Mutating a minibinder against a DUF1643 protein

The target is a DUF1643 domain-containing protein from Flavobacteriales, possibly a single domain of it. Its binding site is made mostly of loops and helices, and mixes nonpolar side chains with polar groups and several positive charges.

Target sequence: MFENDKGADFSECKKYRYSLQRKWNKKPLLLFIMLNPSTADANIDDPTIKKCIYFSKKWGFGGIMVGNLFAYRSTDPKKLKKITDPQGADNKRFIKKMVAKASTVICAWGNGYGPPPNYLKRLTELHYLKINKDGTPAHPLYLKRSLMYSKY

The starting design, a 64-residue minibinder: MKVTVKQFRELAKEVGVSEELIDQSDEDLEDLIEDRADLSGIDVEDFTADQAEKALEYFAKFVQ

This is the structural model for those sequences.
């Protein structure tokens, strides 16, 4: 568990990514819940993952996990409204598992998809970096580096 | 020539990135310019308007 660790869990069809993780020491794990994964895989840190790692290291965590409201992989979030099951059959099960491992959970899915759903609020204490004008938790890639997370 | 906050905000509007970025204060946008330069591997003093536009377009793909 302690060793540097890098991975992700996908559906068999590969259309869904249910989890992603990066671990660098034994300190506690931070879970970010965003909107949906891009098509980048777990082997390369994209700009969003780099930003999540930056914040987590700054705050003293030993790793990140990434979950999403919708597990469907797309670089265009508008497609989420066009497909039958953007969440994915296993998404809530993976979210529950990640929540159980995390010491802190940050909501960060951006505009347009509302405040935290009831099932997340019932699972754990939720946090955010910034609340947008429409009441949604801001995505980390648009946020200044000096922010701290806050309890809901 | 280093991109200014005014240029960066206008480029963000032209690219069509979220109001989450565009509506921030000048001070917060200065931090974002530095962050984008760093993530792009470019010293902020050398981070031009052309490079900032490309960064805005590229990074928008990962906001989800």

All structures, and all judgments of whether a mutation helps, harms or preserves binding, are computed rather than measured. Each candidate is made from the best design so far, called the parent, and compared with it. Mutations are always in the binder.

Candidate 1 changes Asp35 to Ala and Arg36 to Gln in helix 3. Asp35 forms a salt bridge with target Lys51 and rests against Arg145, while Arg36 hydrogen bonds to the backbone of target Leu141, near the like charge of Lys51. This binder is predicted to underperform the parent. The pose shifts, Ala35 keeps only target Arg145, and Gln36 finds no steady partner. Losing the salt bridge and hydrogen bond probably outweighs any relief from repulsion.

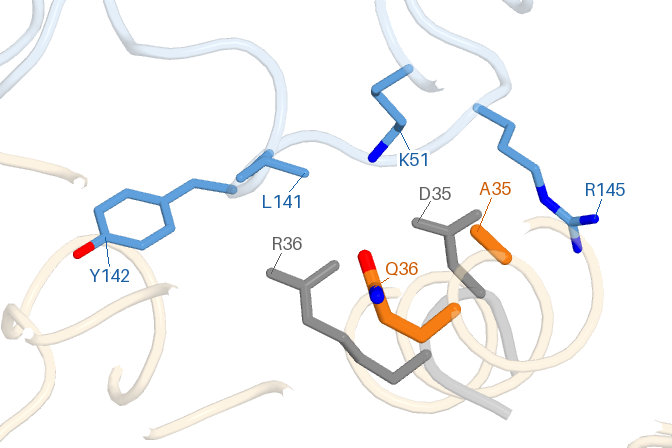
Asp35 to Ala and Arg36 to Gln, with old side chains gray, new ones orange, and target Lys51, Leu141, Tyr142 and Arg145 blue. Each close-up shows one of several predicted models, with close polar atoms joined by dashes; some don't hold up in repeat predictions, and the text doesn't count them.

Candidate 2 changes Asp35 to Glu and Leu39 to Phe, helix 3 residues that meet target Lys51 and Lys50, respectively. The pair is predicted to benefit binding, and this design becomes the parent. Glu35 keeps the salt bridge, Phe39 lies against target Pro47, and binder Arg36 no longer crowds target Lys51. Binder Asp38 also gains a salt bridge with target Arg145. The longer acid, the larger nonpolar surface, or both may be responsible.

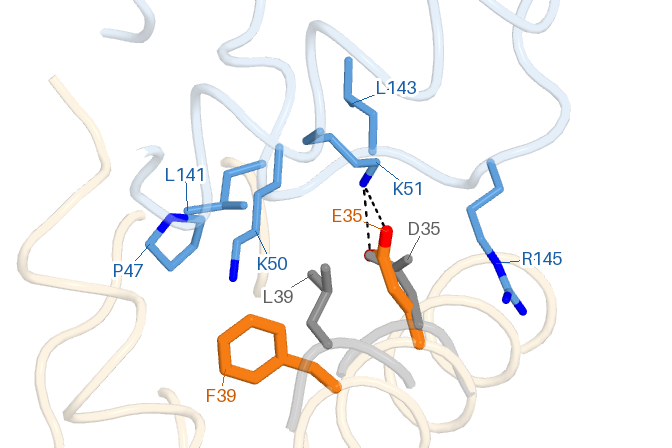
Asp35 to Glu and Leu39 to Phe, with target Pro47, Lys50, Lys51 and Arg145.

Candidate 3 changes Gln24 to Met in a loop and Phe59 to Trp in helix 4. Gln24 hydrogen bonds to the backbone of target Tyr142, and Phe59 covers target Pro47 and Leu141. The variant is expected to be far less able to bind. Trp59 keeps both partners, though its bulk may fit poorly. Met24, lacking an amide, loses the hydrogen bond and only grazes the tyrosine.

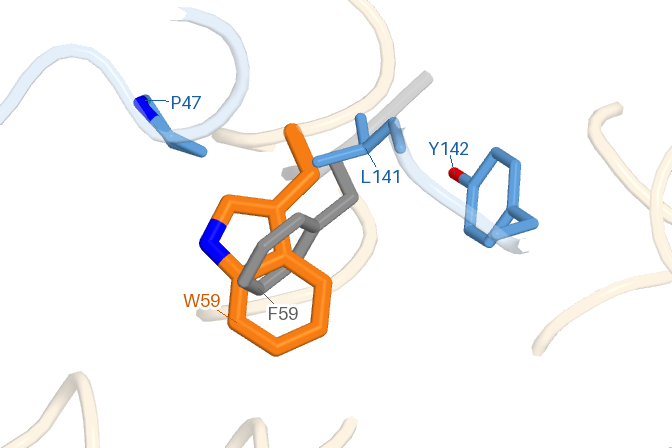
Phe59 to Trp, with target Pro47, Leu141 and Tyr142.

Candidate 4 changes Ser18 to Ala in a loop and Lys61 to Pro in helix 4. Ser18 rests on target Tyr142, while Lys61 hardly reaches target Ser38 and Thr75. The predicted consequence is that binding worsens sharply. Ala18 makes little contact, although the Pro61 backbone hydrogen bonds to target Ser38. Either the missing hydroxyl or proline's strain on the helix could be the cause.

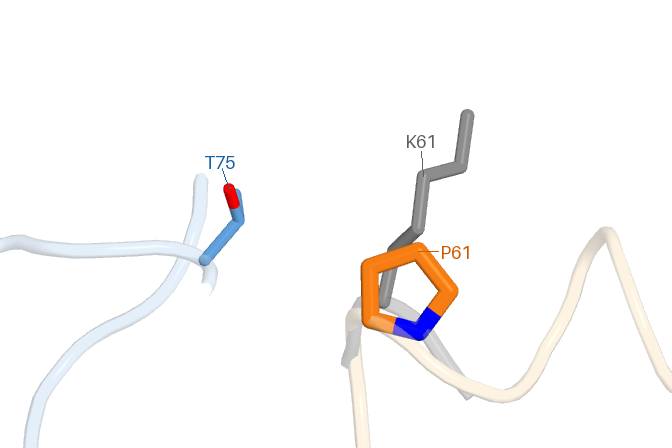
Lys61 to Pro, with target Thr75.

Candidate 5 changes Glu20 to Pro and Leu21 to Phe in helix 2. Both old residues touch target Tyr142, and Glu20 hydrogen bonds to target Asn132 and the backbones of Asn111 and His139. The bottom line is improved predicted binding, so both mutations join Glu35 and Phe39 in the parent. Pro20 gives up those bonds but nestles against target Asn111, Asn132 and Tyr142. Phe21 also meets that tyrosine, and binder Ser18 now hydrogen bonds to it. Proline may steady the start of the helix, and phenylalanine may suit its aromatic neighbor, but their effects cannot be separated.

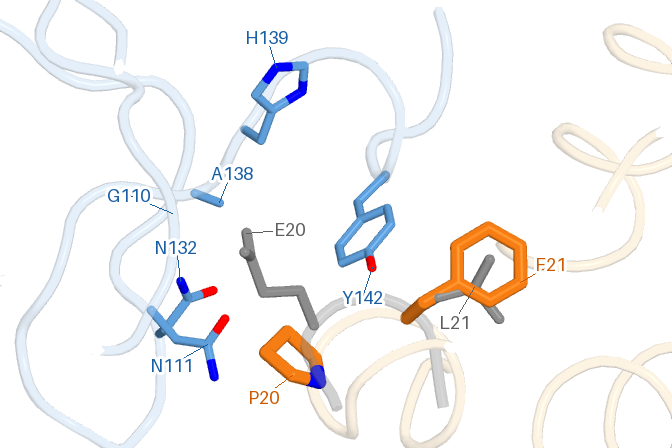
Glu20 to Pro and Leu21 to Phe, with target Asn111, Asn132, His139 and Tyr142.

Candidate 6 changes Glu35 to Tyr and Phe62 to Val. Glu35 pairs with target Lys51. Phe62, in helix 4, sits against target Ser38, Asp46 and Pro47, and its backbone hydrogen bonds to target Thr48 and His139. These mutations make predicted binding much weaker. No reliable pose emerges, so the lost charge and lost ring are only plausible explanations.

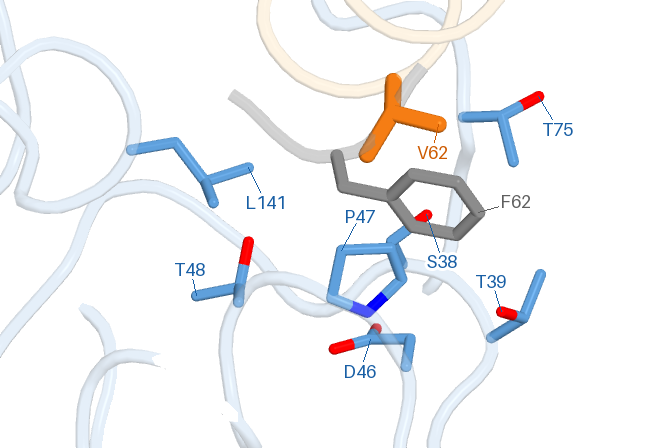
Phe62 to Val, overlaid on the parent's pose, with target Ser38, Asp46 and Pro47.

Candidate 7 changes Asp28 to Glu and Arg36 to Lys in helix 3. Asp28 forms a salt bridge with target Lys144, and Arg36 bonds to the backbone of target Leu141. This binder is predicted to fall far short of the parent, and it cannot be placed with confidence. Both charges are preserved, which suggests that length or hydrogen-bond geometry matters at one or both positions.

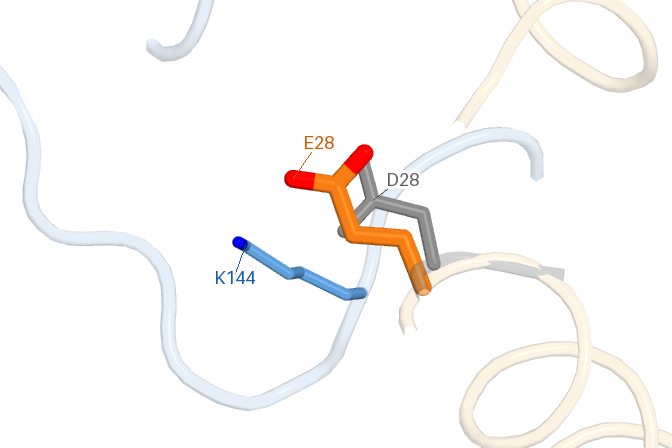
Asp28 to Glu, overlaid on the parent's pose, with target Lys144.

Candidate 8 changes Phe59 to Met and Phe62 to Leu, replacing two rings that touch target Pro47. The pair is computed to be highly detrimental to binding. Met59 now meets target Leu141 and Tyr142, while Leu62 meets target Pro47 and Leu141 without the former backbone hydrogen bonds. Binder Gln64 also loses contacts. This surface apparently needs a particular shape as well as nonpolar character.

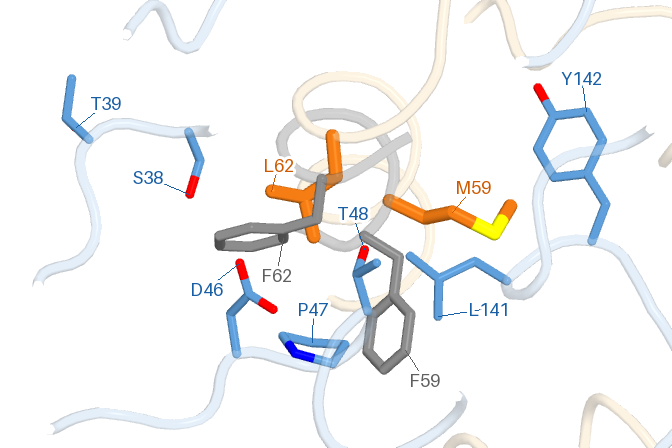
Phe59 to Met and Phe62 to Leu, with target Pro47, Leu141 and Tyr142.

Candidate 9 changes Glu34 to Tyr and Phe62 to Asn. Glu34, in helix 3, forms a salt bridge with target Arg145, and Phe62 lies against target Pro47 and its neighbors. The variant is expected to be much less able to bind. Its pose is uncertain, but tyrosine cannot form the salt bridge, and a small amide probably replaces a ring poorly.

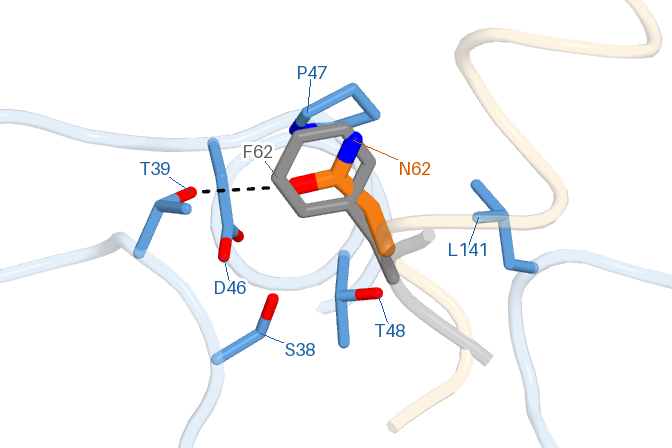
Phe62 to Asn, with target Ser38, Asp46 and Pro47.

Candidate 10 changes Glu34 to Pro and Gln64 to Ile. Glu34 pairs with target Arg145. The terminal Gln64 touches target Leu35, Asn36, Thr75 and Pro77, and hydrogen bonds to the backbone of target Ser74. The computed result is that binding worsens greatly, with no dependable pose. Proline may disrupt helix 3, and isoleucine's side chain cannot hydrogen bond.

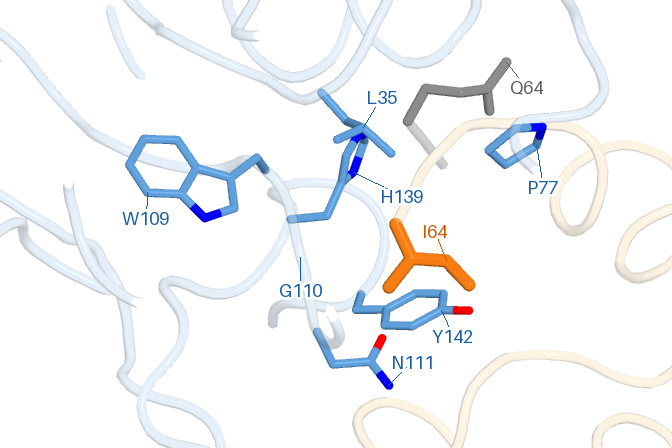
Gln64 to Ile, overlaid on the parent's pose, with target Leu35, Pro77 and His139.

Candidate 11 changes Gln24 to Lys and Glu34 to Lys. The old residues engage the target's Tyr142 backbone and Arg145, respectively. The upshot is far poorer predicted binding. There is no trustworthy pose to inspect, but added positive charge near target Lys144 and Arg145 is plausibly repelled.

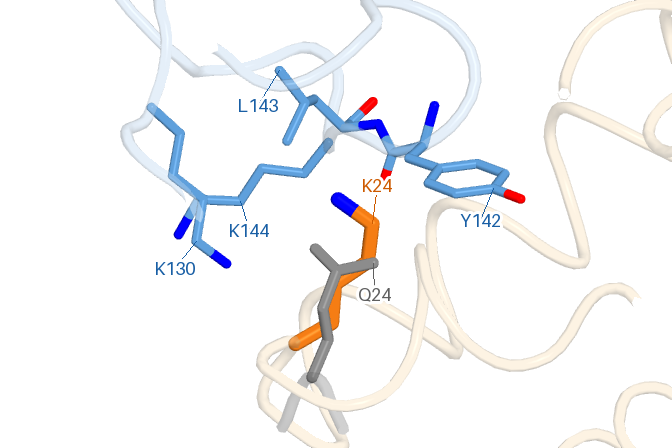
Gln24 to Lys, overlaid on the parent's pose, with target Lys130, Tyr142 and Lys144.

Candidate 12 changes Glu35 to Asp and Phe59 to His. Glu35 touches target Lys51 and Arg145, and Phe59 spans target Pro47 and Leu141. The mutations make modelled binding much weaker. Asp35 keeps the same partners and salt bridge, whereas His59 trades target Pro47 for Tyr142. A polar ring may suit this patch poorly, though the shorter acid could also contribute.

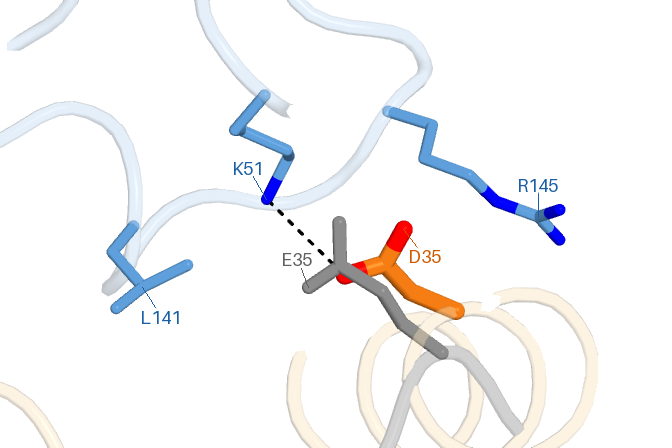
Glu35 to Asp, with target Lys51, Leu141 and Arg145.

Candidate 13 changes Val63 to Tyr and Gln64 to Ile in the tail. Val63 rests on target His139, Leu141 and Tyr142, and Gln64 bonds to the backbone of target Ser74. This binder is predicted to underperform the parent by a wide margin. Tyr63 loses target Leu141, Ile64 loses the Ser74 bond, and binder Ser18 loses its bonds to target Tyr142. The tail may have little tolerance for extra bulk or a missing amide.

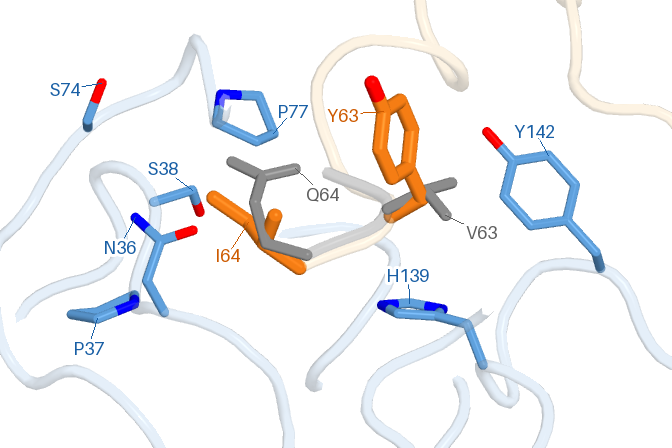
Val63 to Tyr and Gln64 to Ile, with target Asn36, Ser74, Pro77, His139 and Tyr142.

Candidate 14 changes Val63 to Leu and Gln64 to Met, the same tail residues that reach target His139 and Ser74. The pair is expected to be strongly detrimental to binding. Leu63 retains valine's partners, but Met64 touches only target Pro77. That points toward the lost amide, although neither mutation is tested alone.

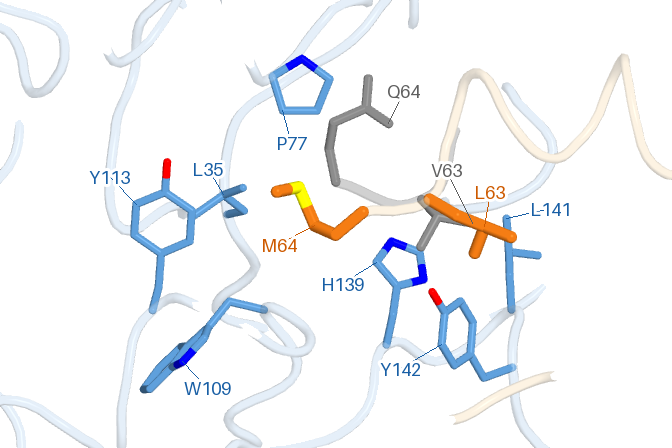
Val63 to Leu and Gln64 to Met, with the parent overlaid on the new pose, beside target Leu35, Pro77 and His139.

Candidate 15 changes Phe62 to Lys and Gln64 to Trp, whose old contacts include target Pro47 and Pro77, respectively. The variant is predicted to leave the binder far less able to bind, and its placement is unresolved. Lysine puts a charge where a ring sat, and tryptophan may be too large for glutamine's space.

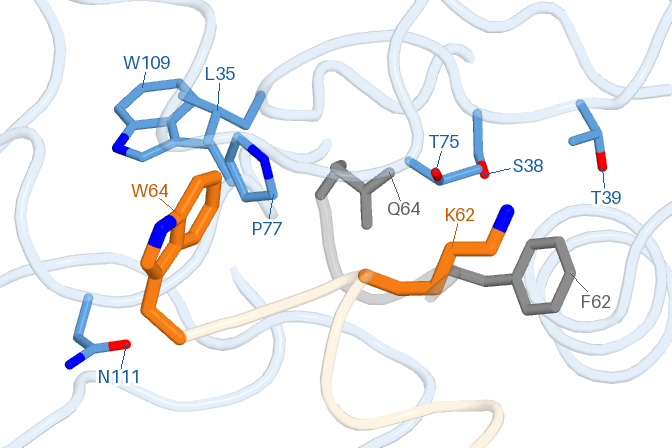
Phe62 to Lys and Gln64 to Trp, overlaid on the parent's pose, with target Leu35, Ser38, Thr75 and Pro77.

Candidate 16 changes Glu35 to Lys and Phe39 to Leu. Glu35 pairs with target Lys51, while Phe39 in this parent only brushes target Pro47 and Lys50. The predicted consequence is that binding worsens greatly, without a convincing pose. Reversing a charge beside target Lys51 and Arg145 seems the likelier cause, but the smaller Leu39 cannot be excluded.

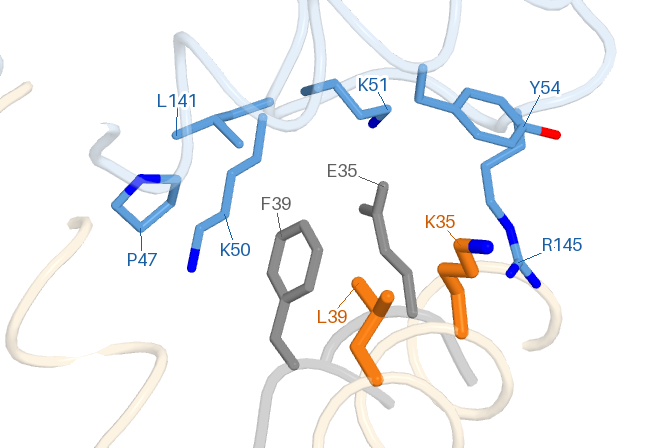
Glu35 to Lys and Phe39 to Leu, overlaid on the parent's pose, with target Pro47, Lys50, Lys51 and Arg145.

Candidate 17 changes Ser18 to Thr and Glu34 to Arg. Ser18 hydrogen bonds to target Tyr142, and Glu34 pairs with target Arg145. The bottom line is much poorer computed binding. Both new residues lose those interactions and merely skim the target. Threonine's methyl group may misalign its hydroxyl, and Arg34 is probably repelled by the target's arginine.

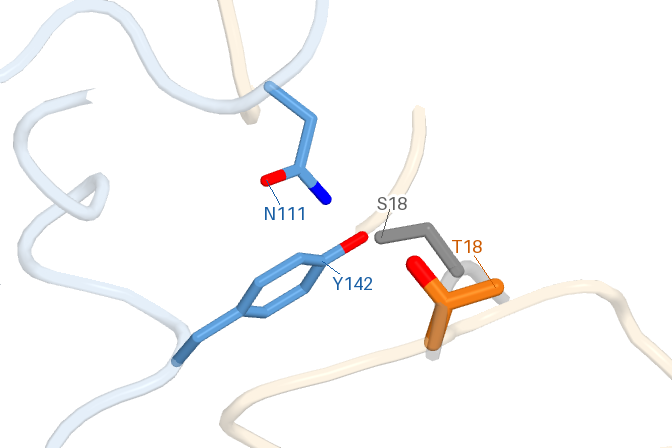
Ser18 to Thr, with target Asn111 and Tyr142.

Candidate 18 changes Phe21 to His and Phe62 to Pro, replacing rings that rest on target Tyr142 and Pro47, respectively. The mutations make predicted binding far weaker, and the contacts cannot be read reliably. Both reduce nonpolar surface, and proline may also distort a backbone that hydrogen bonds to the target.

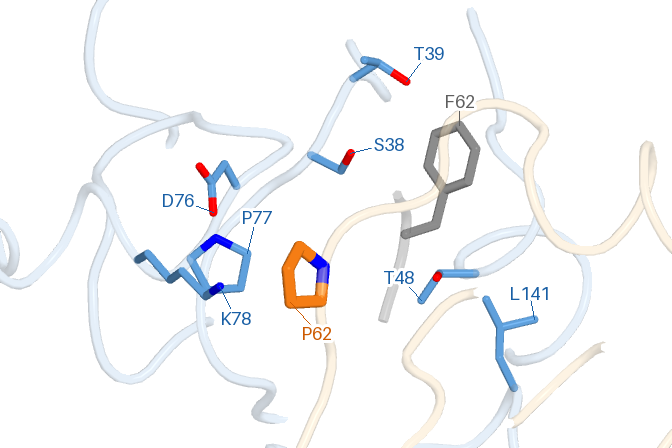
Phe62 to Pro, overlaid on the parent's pose, with target Ser38, Thr48 and Leu141.

Candidate 19 changes Tyr58 to Leu and Phe59 to Trp, helix 4 neighbors that both contact target Pro47. This binder is predicted to trail far behind the parent, with no well-defined pose. Trp59 also appears in candidate 3, hinting that it is too bulky, but each time a second mutation could be responsible.

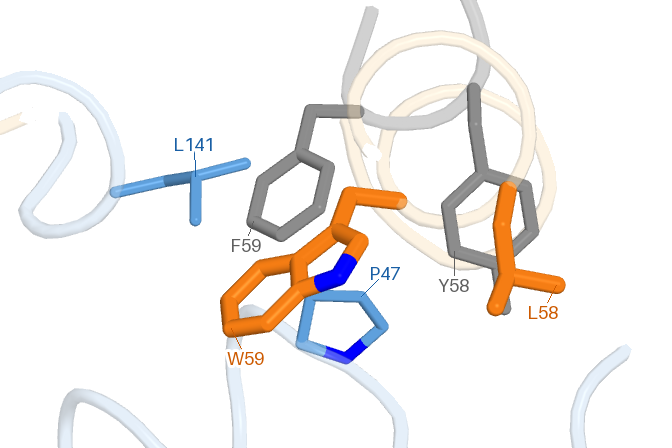
Tyr58 to Leu and Phe59 to Trp, with target Pro47 and Leu141.

The best design overall is candidate 5, which carries Glu20 to Pro, Leu21 to Phe, Asp35 to Glu and Leu39 to Phe. It is predicted to bind far better than the starting design, and its interface is modelled with confidence.

Final sequence: MKVTVKQFRELAKEVGVSEPFIDQSDEDLEDLIEERADFSGIDVEDFTADQAEKALEYFAKFVQ

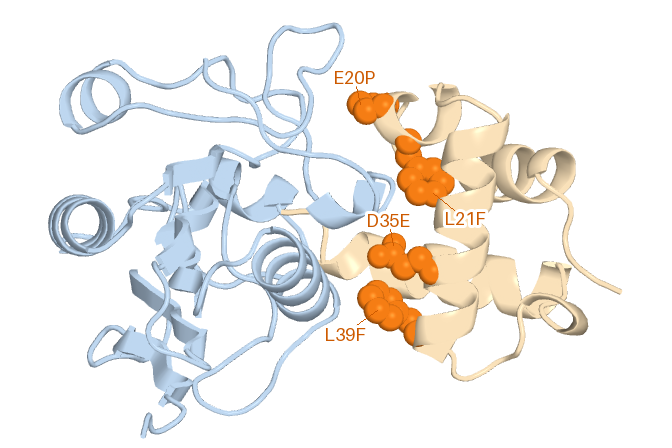
The whole final complex, with the target pale blue, the binder pale orange, and side chains that differ from the start as orange spheres.

Because mutations come in pairs, the preference at any one position is an inference. Around target Tyr142, the predictions favor nonpolar packing from binder Pro20, Phe21, Leu32 and Val63, with hydrogen bonds from Ser18 and Gln24. Facing target Lys51, Lys144 and Arg145, they favor the binder acids Asp28, Asp31, Glu34 and Glu35, along with Arg36 to reach the backbone of target Leu141. Around target Pro47 they favor the binder's aromatic Tyr58, Phe59 and Phe62, with Phe39 at the margin, and in the tail they favor the hydrogen-bonding amide of Gln64.

The predictions argue against positive charge at binder positions 24, 34 and 35, proline at 34, 61 or 62, and replacing Phe59, Phe62 or Gln64. Even mutations that preserve charge or nonpolar character can fare badly, so this site appears to select for side-chain length and shape as well as chemistry.